Q: The target is phosphoribosyl-ATP pyrophosphatase, with this sequence: MSDVLQSLYGTVTRRKSENREGSYTCYLFEQGLDKILKKCGEECSEVIIAAKNGNNHETVMEISDLLYHLTVLMVQEGITPEAVEAELEKRSHKTGNLKKFHKADRNT

The starting nanobody, numbered sequentially like the target, is: QLQLVESGGGLVQAGGSMRLSCAASGTIKNLVLGWHRQAPGKQRELVAKIVNEDTTYDDSVKGRFTISRDNTKNTVYLQMNSLKVEDTAVYYCAATFDGWVERTYWGQGTQVTVSS

Predicted complex (target, then binder):
Amino acid sequence: MSDVLQSLYGTVTRRKSENREGSYTCYLFEQGLDKILKKCGEECSEVIIAAKNGNNHETVMEISDLLYHLTVLMVQEGITPEAVEAELEKRSHKTGNLKKFHKADRNT
Amino acid sequence: QLQLVESGGGLVQAGGSMRLSCAASGTIKNLVLGWHRQAPGKQRELVAKIVNEDTTYDDSVKGRFTISRDNTKNTVYLQMNSLKVEDTAVYYCAATFDGWVERTYWGQGTQVTVSS
């Protein structure tokens, strides 16, 4: 996971315990899992719309909003960035581990 | 840098109505939006807050004031009905961004004066 996303995870974790009035992050945790999931779905839909419109700047903004809400979900459910990174890393090594049985990888 | 500009204030008689508007220079999606007011010699106080579809009101304005927003116009509204002399204040629009560093942006304020 990039240093920026690790930093965001830490910030969101701290915000959960601070219970600040006027914080959007605190509002999401107060509303609970169903609200957080709804926001993840909405932001994913906004990414699709921005990409279909061919607006790269808007697409970057909507992807950032999606990643933010996914980070809130991860904190809510106790999912660490390290766990997600480990799974992705495992998948990258599986591709390498399968090379001996897949002659096609040598032709590309 | 988000800029907020309030409009719609002025002089109104007690019992009257007024609508304040707050135009934002950028998206207001996923922000905590609110109206605050400050009477002379008093501390600034929250009047109304909106986050997504959820609204919160100070007890002194419940049933009389309504906060709303239009994300397509990046505008926040405060509809004020049954105004009282005690509502006289400078009204400020506020938007809080909550990412890496929590930041609150404020408008310049608009005067609301309620005469008896």
């Amino acid at each position: 996971m990039s240093d920026v996303l690790q930093s965001l995870y830490g910030t969101v974790t701290r915000r959960k315990s601070e219970n600040r009035e006027g914080s959007y992050t605190c509002y999401l945790f107060e509303q609970g899992l169903d609200k957080i999931l709804k926001k993840c779905g909405e932001e994913c839909s906004e990414v699709i719309i921005a990409a279909k419109n061919g607006n790269n700047h808007e697409t970057v903004m909507e992807i950032s909003d999606l990643l933010y809400h996914l980070t809130v979900l991860m904190v809510q459910e106790g999912i660490t960035p390290e766990a997600v990174e480990a799974e992705l890393e495992k998948r990258s090594h599986k591709t390498g581990n399968l090379k001996k049985f897949h002659k096609a990888d040598r032709n590309t | 840098q988000l800029q907020l500009v309030e409009s719609g204030g002025g002089l109104v008689q007690a019992g009257g109505s007024m609508r304040l508007s707050c135009a934002a220079s950028g998206t207001i999606k996923n922000l905590v939006l609110g109206w605050h007011r400050q009477a002379p010699g008093k501390q600034r106080e929250l009047v109304a807050k909106i986050v997504n579809e959820d609204t919160t009101y100070d007890d002194s304005v419940k049933g009389r004031f309504t906060i709303s927003r239009d994300n397509t116009k990046n505008t926040v509204y405060l509809q004020m009905n049954s105004l009282k002399v005690e509502d006289t204040a400078v009204y400020y629009c506020a938007a809080t961004f909550d990412g890496w560093v929590e930041r609150t942006y404020w408008g310049q304020g608009t005067q609301v004066t309620v005469s008896s």

A: All structures and binding effects described here are computed predictions, and none is a laboratory measurement.

Q: What does the replacement L31S do in the binder's CDR1?

A: Computed binding goes up, and this design becomes the baseline, the best so far, on which further replacements are made. Leucine has no stable contact with the target, and serine only grazes target Y24. Elsewhere, binder D98 gains packing and a backbone hydrogen bond with target R15. A small side chain may help the loop settle, but the contacts at position 31 do not explain the gain.

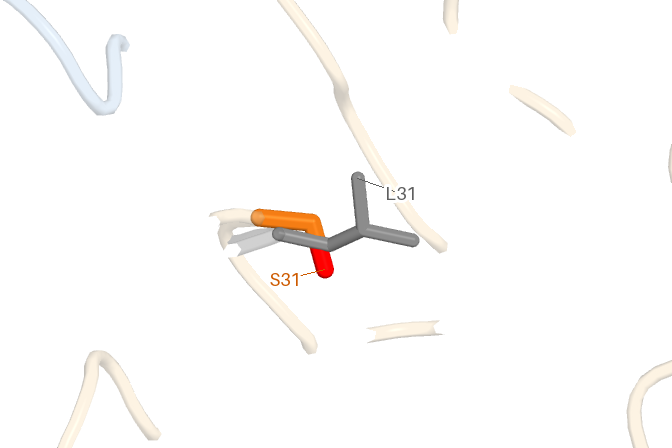
L31S is shown with the old side chain in gray and the new one in orange, with no target residue (otherwise blue) near enough to draw. Throughout, dashed lines are the polar contacts of just the one model drawn; the discussion ignores those that don't recur across predictions.

Q: With S31 in place, what about E53Q in CDR2?

A: Computed binding is about the same, so the baseline keeps E53. Glutamate forms a salt bridge with target K35, while the neutral glutamine finds no lasting partner. Binder N52 also loses its hydrogen bond to target Y27. Neither contact appears essential in this setting.

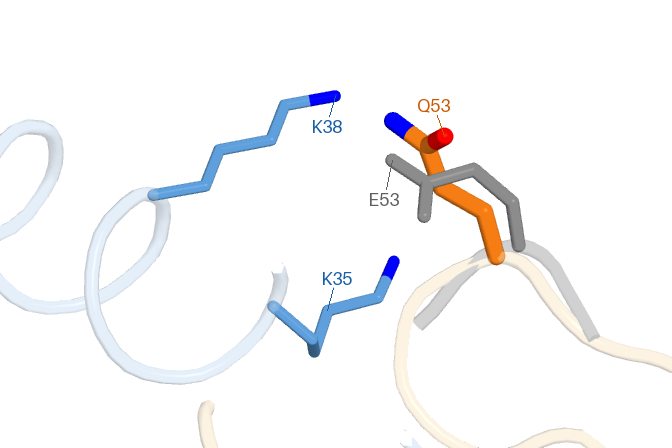
E53Q is shown with target K35 and K38.

Q: How does D54F, at the neighboring position, fare?

A: It lowers computed binding and is not kept. Aspartate both hydrogen-bonds to target Y27 and rests against it. Phenylalanine lies against target Y27 and Q31, but its ring cannot supply that hydrogen bond. The polar contact is probably worth more here than the added nonpolar surface.

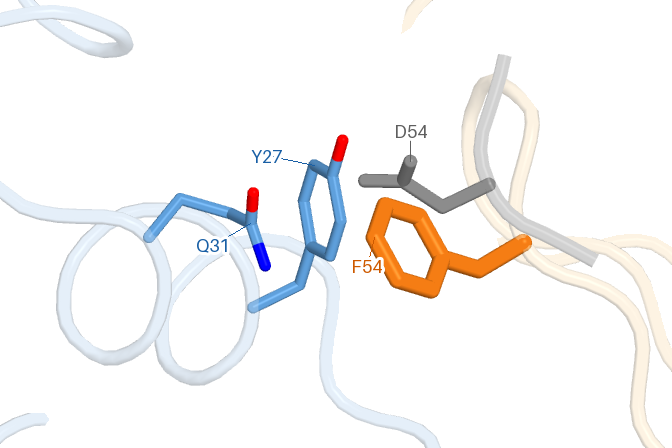
D54F is shown with target Y27 and Q31.

Q: What happens with V101E in CDR3?

A: There is little change in computed binding, and the baseline stands. Valine only brushes target R15, and glutamate makes no persistent contact, even though its charge could complement an arginine. Binder W100 picks up a hydrogen bond to the backbone of target S64, with no evident net benefit.

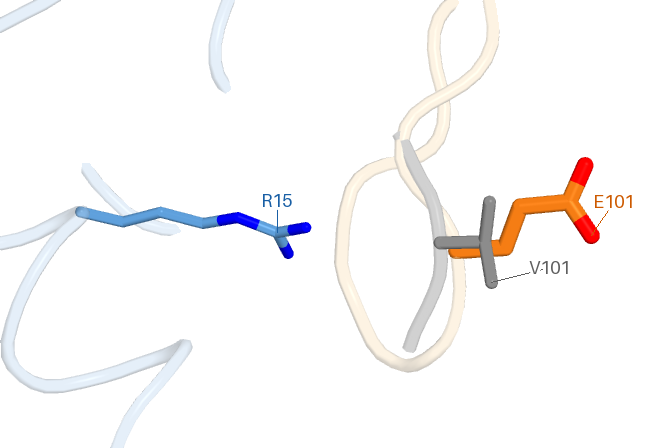
V101E is shown with target R15.

Q: And D98E, in the same loop?

A: Computed binding goes down, so D98 stays. Aspartate sits against target R15, S23 and Y24, hydrogen-bonding to the S23 and T25 side chains and the Y24 and T25 backbone. Glutamate keeps much of this and reaches target R20 and Y68, but loses the R15 contacts and the bond to the Y24 backbone. Since the charge is the same, the extra methylene group likely makes for a poorer fit.

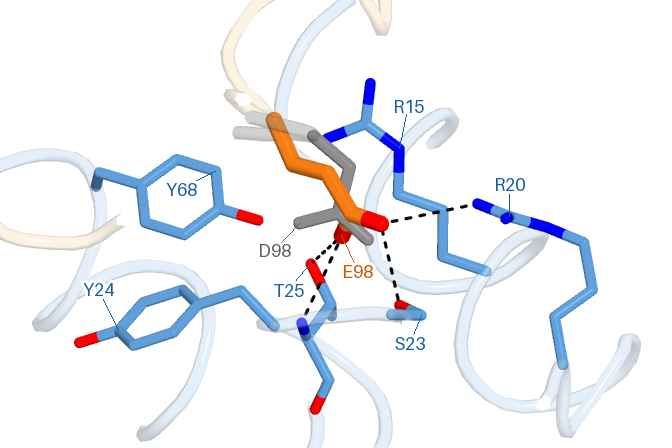
D98E is shown with target R15, R20, S23, Y24, T25 and Y68.

Q: What is the effect of K29D in CDR1?

A: This design has lower computed binding and is set aside. Lysine forms salt bridges with target E43, E62 and D65, an acidic patch on the helices. Aspartate holds none of them, and its negative charge would be expected to face repulsion there.

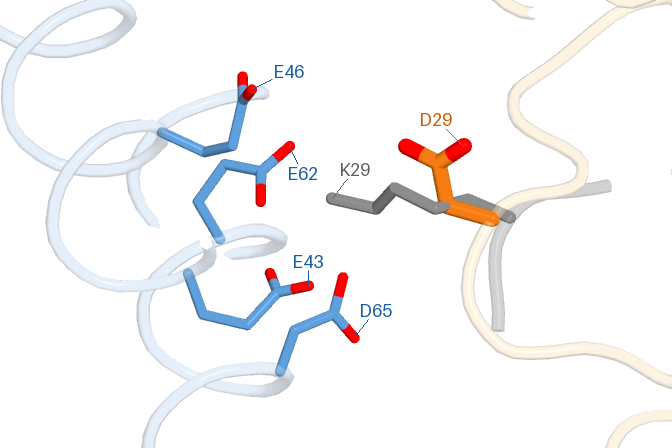
K29D is shown with target E43, E46, E62 and D65.

Q: How does V32T, also in CDR1, compare with the baseline?

A: Computed binding falls, and valine is retained. Valine nestles against target G22 and Y24. Threonine stays against G22 and hydrogen-bonds to its backbone, but no longer meets Y24. The two side chains have similar shapes, so the hydroxyl may be the problem: a new hydrogen bond does not always repay the cost of taking a polar group out of water.

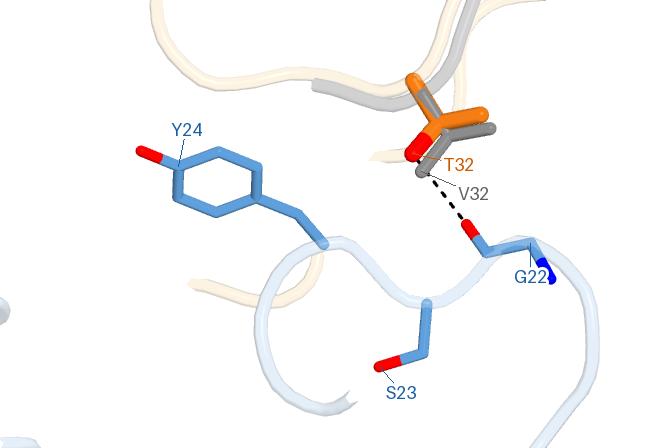
V32T is shown with target G22, S23 and Y24.

Q: What does N52D do in CDR2?

A: It raises computed binding, and the baseline now carries both S31 and D52. Asparagine lies against target Y27 and hydrogen-bonds to it. Aspartate keeps the packing and exchanges the hydrogen bond for a salt bridge with target K35. The gain plausibly comes from placing a negative charge beside that lysine with almost no change in size.

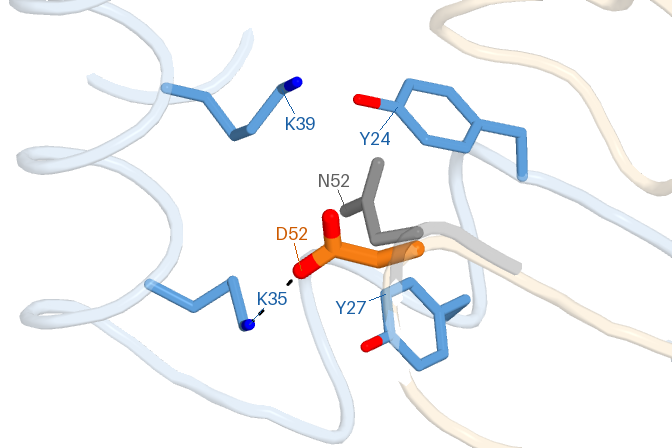
N52D is shown with target Y24, Y27, K35 and K39.

Q: On that baseline, what comes of G99W in CDR3?

A: Computed binding holds roughly level, so glycine remains. It only skims target L8, T11, R15 and Y68, whereas tryptophan presses against target D65 and Y68. Binder W100 also gains contacts with target S7 and R15, but binder D98 loses its hydrogen bond to the target Y24 backbone. There seems to be room for a large ring, with gains and losses perhaps cancelling.

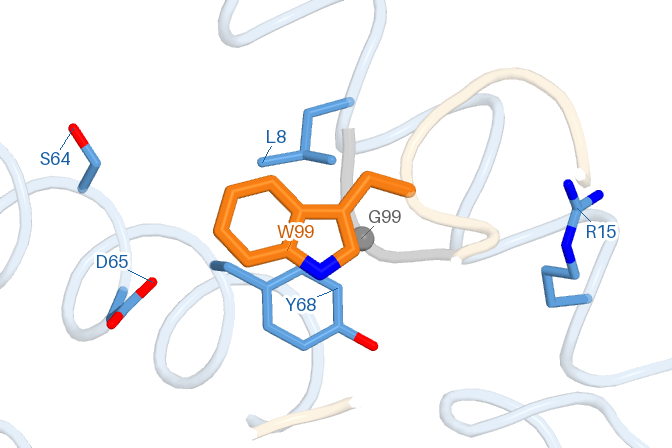
G99W is shown with target L8, R15, S64, D65 and Y68.

Q: What about V101D?

A: Computed binding is essentially unchanged, and so the baseline stays. Neither valine nor aspartate engages the target consistently here. Binder D98 loses some contacts with target R15, S23 and Y24, without an apparent cost. Together with V101E, this suggests that the side chain at 101 contributes little directly.

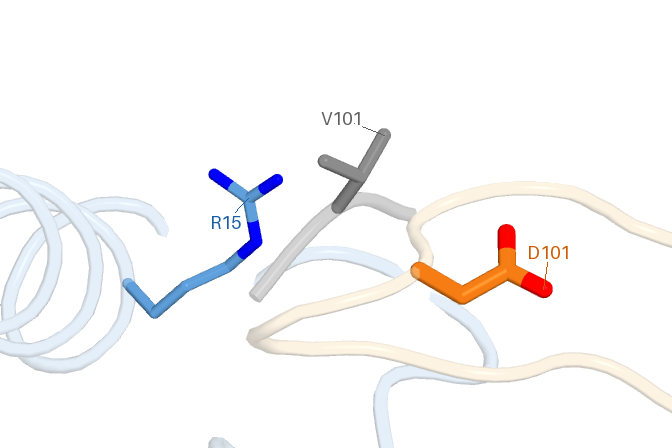
V101D is shown with target R15.

Q: How does the design with N30F in CDR1 do?

A: Computed binding drops sharply, and N30 stays. Asparagine hydrogen-bonds to target Y24, K39 and E43 while fitting against Y24 and H69. Phenylalanine touches target Y24, E43, D65 and H69 but makes none of those bonds. It probably covers charged groups without giving them polar partners, and new contacts from binder G99 and W100 do not make up the difference.

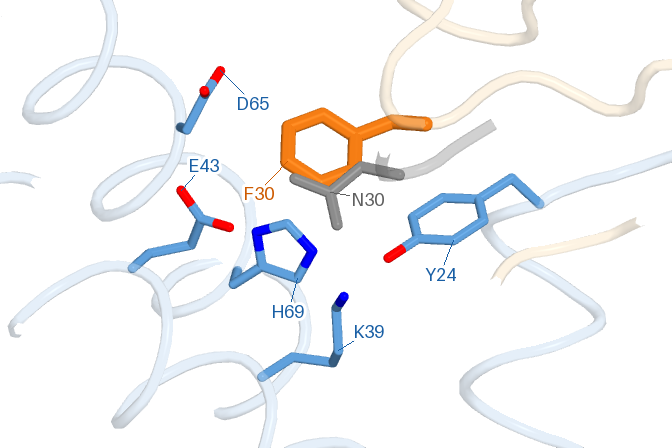
N30F is shown with target Y24, K39, E43, D65 and H69.

Q: What does D98E do now that the baseline includes D52?

A: Once more computed binding goes down, and the replacement is dropped. Glutamate preserves the hydrogen bonds to target S23, Y24 and T25 this time, but its salt bridge is with target R20 instead of R15. Binder V32 also loses its packing against target G22 and S23. In both D98E designs the residue stops resting against R15, which suggests that the shorter acid fits this site better.

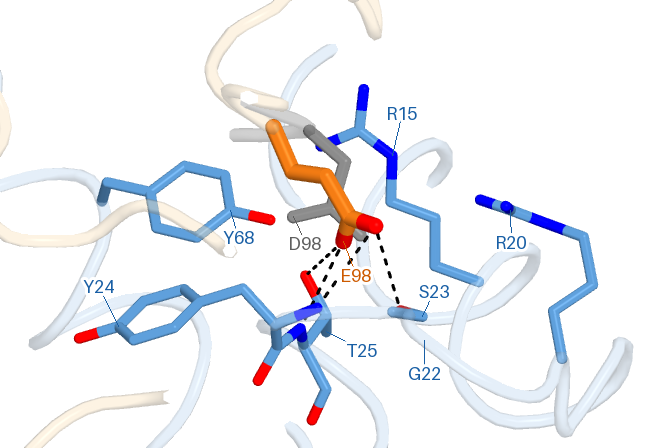
D98E is shown with target R15, R20, G22, S23, Y24, T25 and Y68.

Q: And V32L in CDR1?

A: It leaves computed binding about where it is, so valine stays. Valine contacts target G22, S23 and Y24, and leucine only G22. Target R15 loses its salt bridge to binder D98 and gains a bond to the backbone of binder G99. Leucine and threonine both give up Y24, yet only threonine is penalized, so nonpolar character may matter more than that particular contact.

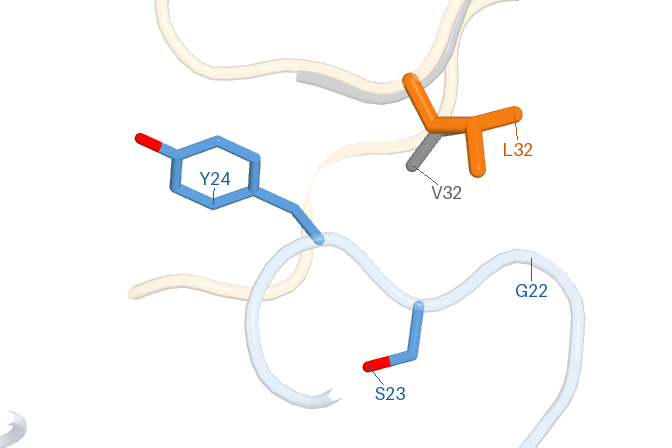
V32L is shown with target G22, S23 and Y24.

Q: What happens with W100F in CDR3?

A: Computed binding goes up, and F100 joins S31 and D52 in the baseline. Tryptophan lies against V4 and L8 on the target's N-terminal helix. Phenylalanine keeps both, adds target S7 and hydrogen-bonds through its backbone to target R15. The smaller ring may sit more snugly on this largely nonpolar surface while letting the main chain approach the arginine.

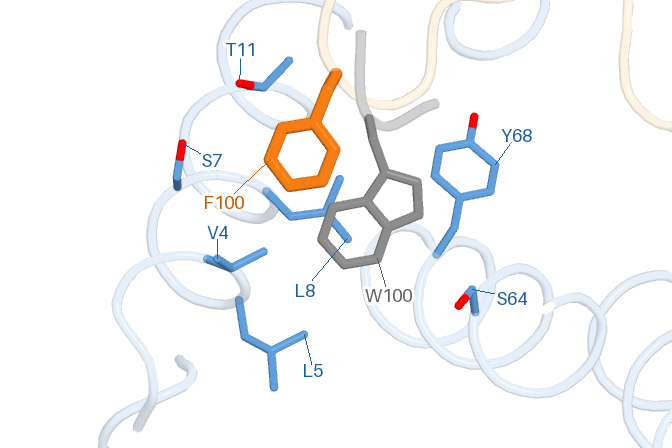
W100F is shown with target V4, L5, S7, L8, T11, S64 and Y68.

Q: What is the result of S31I in CDR1?

A: It brings a large fall in computed binding, so serine is kept. Both side chains make only glancing contact with target Y24, which leaves the result unexplained by the interface. Since leucine also ranks below serine, the loop may accommodate a small polar residue more readily than a bulky hydrophobic one.

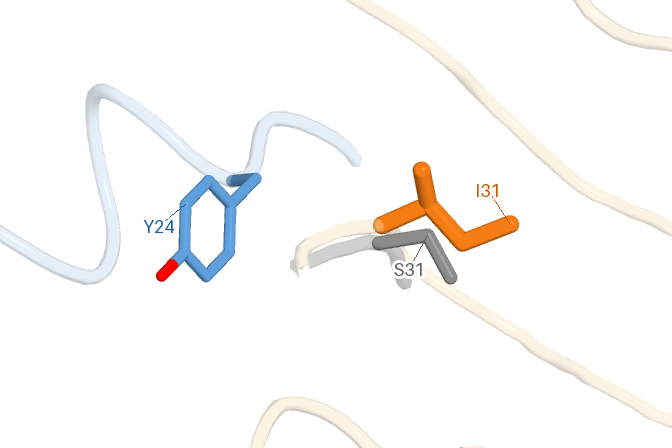
S31I is shown with target Y24.

Q: How about D98Y in CDR3?

A: Computed binding goes down steeply, and the baseline keeps aspartate. Tyrosine leans on target Y24 and Y68 and hydrogen-bonds to target D65. It gives up the salt bridge with target R15 and all the hydrogen bonds to S23, Y24 and T25. Despite some new contacts elsewhere, a large neutral ring seems unable to stand in for the compact carboxylate in this network.

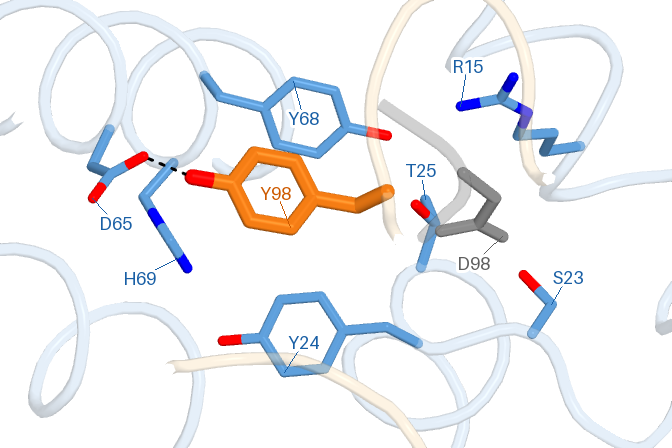
D98Y is shown with target R15, S23, Y24, T25, D65, Y68 and H69.

Q: What does N30R do in CDR1?

A: Computed binding declines, and the design is not carried forward. Arginine forms a salt bridge with target D65 and lies along target Y24, Y68 and H69, but asparagine's hydrogen bonds to target Y24, K39 and E43 disappear. An amide can both donate and accept hydrogen bonds, which likely suits a site with both a lysine and a glutamate. Arginine's side chain can only donate.

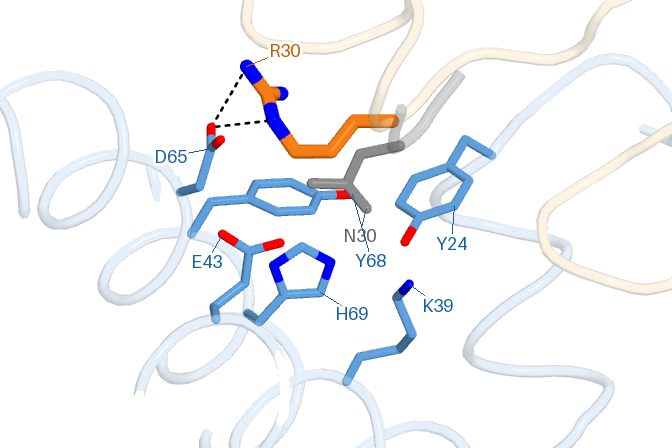
N30R is shown with target Y24, K39, E43, D65, Y68 and H69.

Q: How does V101P in CDR3 turn out?

A: Computed binding is far lower, so valine remains. Valine has only a faint contact with target R15, and proline has no stable one. Next door, binder F100 loses target V4 and S7 and meets T11 instead. Because both acids are tolerated at 101, the likely cause is proline's constrained backbone, which may shift the neighboring ring along the target helix.

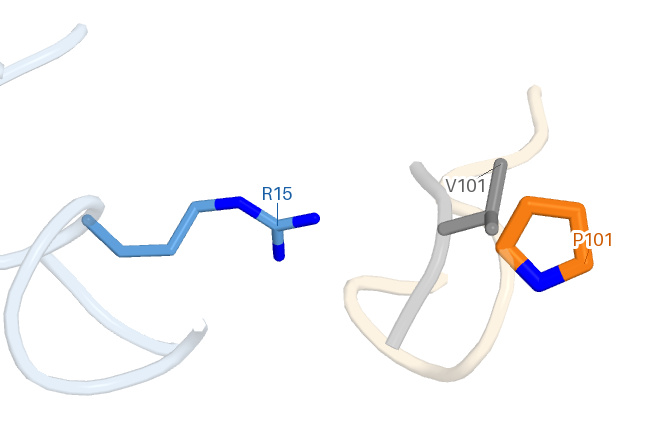
V101P is shown with target R15.

Q: And N30E in CDR1?

A: Computed binding goes down by a wide margin, and asparagine stays. Glutamate still touches target Y24 and H69, but it loses asparagine's hydrogen bonds and brings a negative charge close to target E43 and D65. Binder K29 also loses its salt bridge with D65. Repulsion probably adds to the cost of the missing bonds.

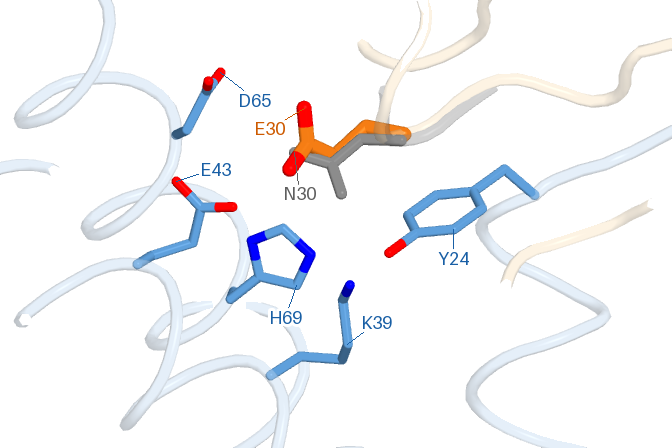
N30E is shown with target Y24, K39, E43, D65 and H69.

Q: Which design ranks highest overall?

A: The one combining L31S, N52D and W100F. Its computed binding is far above that of the starting nanobody, and its interface is predicted with confidence.

Its sequence is: QLQLVESGGGLVQAGGSMRLSCAASGTIKNSVLGWHRQAPGKQRELVAKIVDEDTTYDDSVKGRFTISRDNTKNTVYLQMNSLKVEDTAVYYCAATFDGFVERTYWGQGTQVTVSS

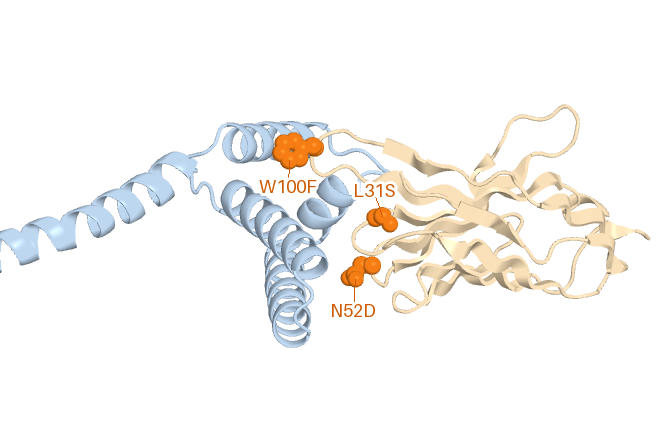
The final complex is shown with the target in pale blue, the binder in pale orange and the side chains changed by L31S, N52D and W100F as orange spheres.

Q: What does this target want from a binder?

A: The predictions favor short polar side chains at binder positions 30 and 98. Asparagine at 30 links target Y24, K39 and E43, while aspartate at 98 pairs with target R15 and hydrogen-bonds along S23 to T25. Every alternative tried at either position lowers computed binding.

Around them, the predictions favor complementary charges, with binder K29 facing target E43, E62 and D65, and binder D52 facing target K35. Binder D54 supplies a hydrogen bond to target Y27. For packing, they favor phenylalanine at 100 against target V4, S7 and L8, and a nonpolar residue at 32 beside target G22. Serine is the preferred residue among those tried at 31. In the modelled complex, binder K49 and E102 also pair with target E21 and R20, respectively, and binder V51 rests on target Y24 and Y27, though no replacement tests their importance.

Binder positions 53 and 99 tolerate the replacements tried, and 101 accepts either acid, all without a predicted gain. The predictions weigh against an acid at 29, threonine at 32 and phenylalanine at 54, and most heavily against phenylalanine or glutamate at 30, isoleucine at 31, tyrosine at 98 and proline at 101.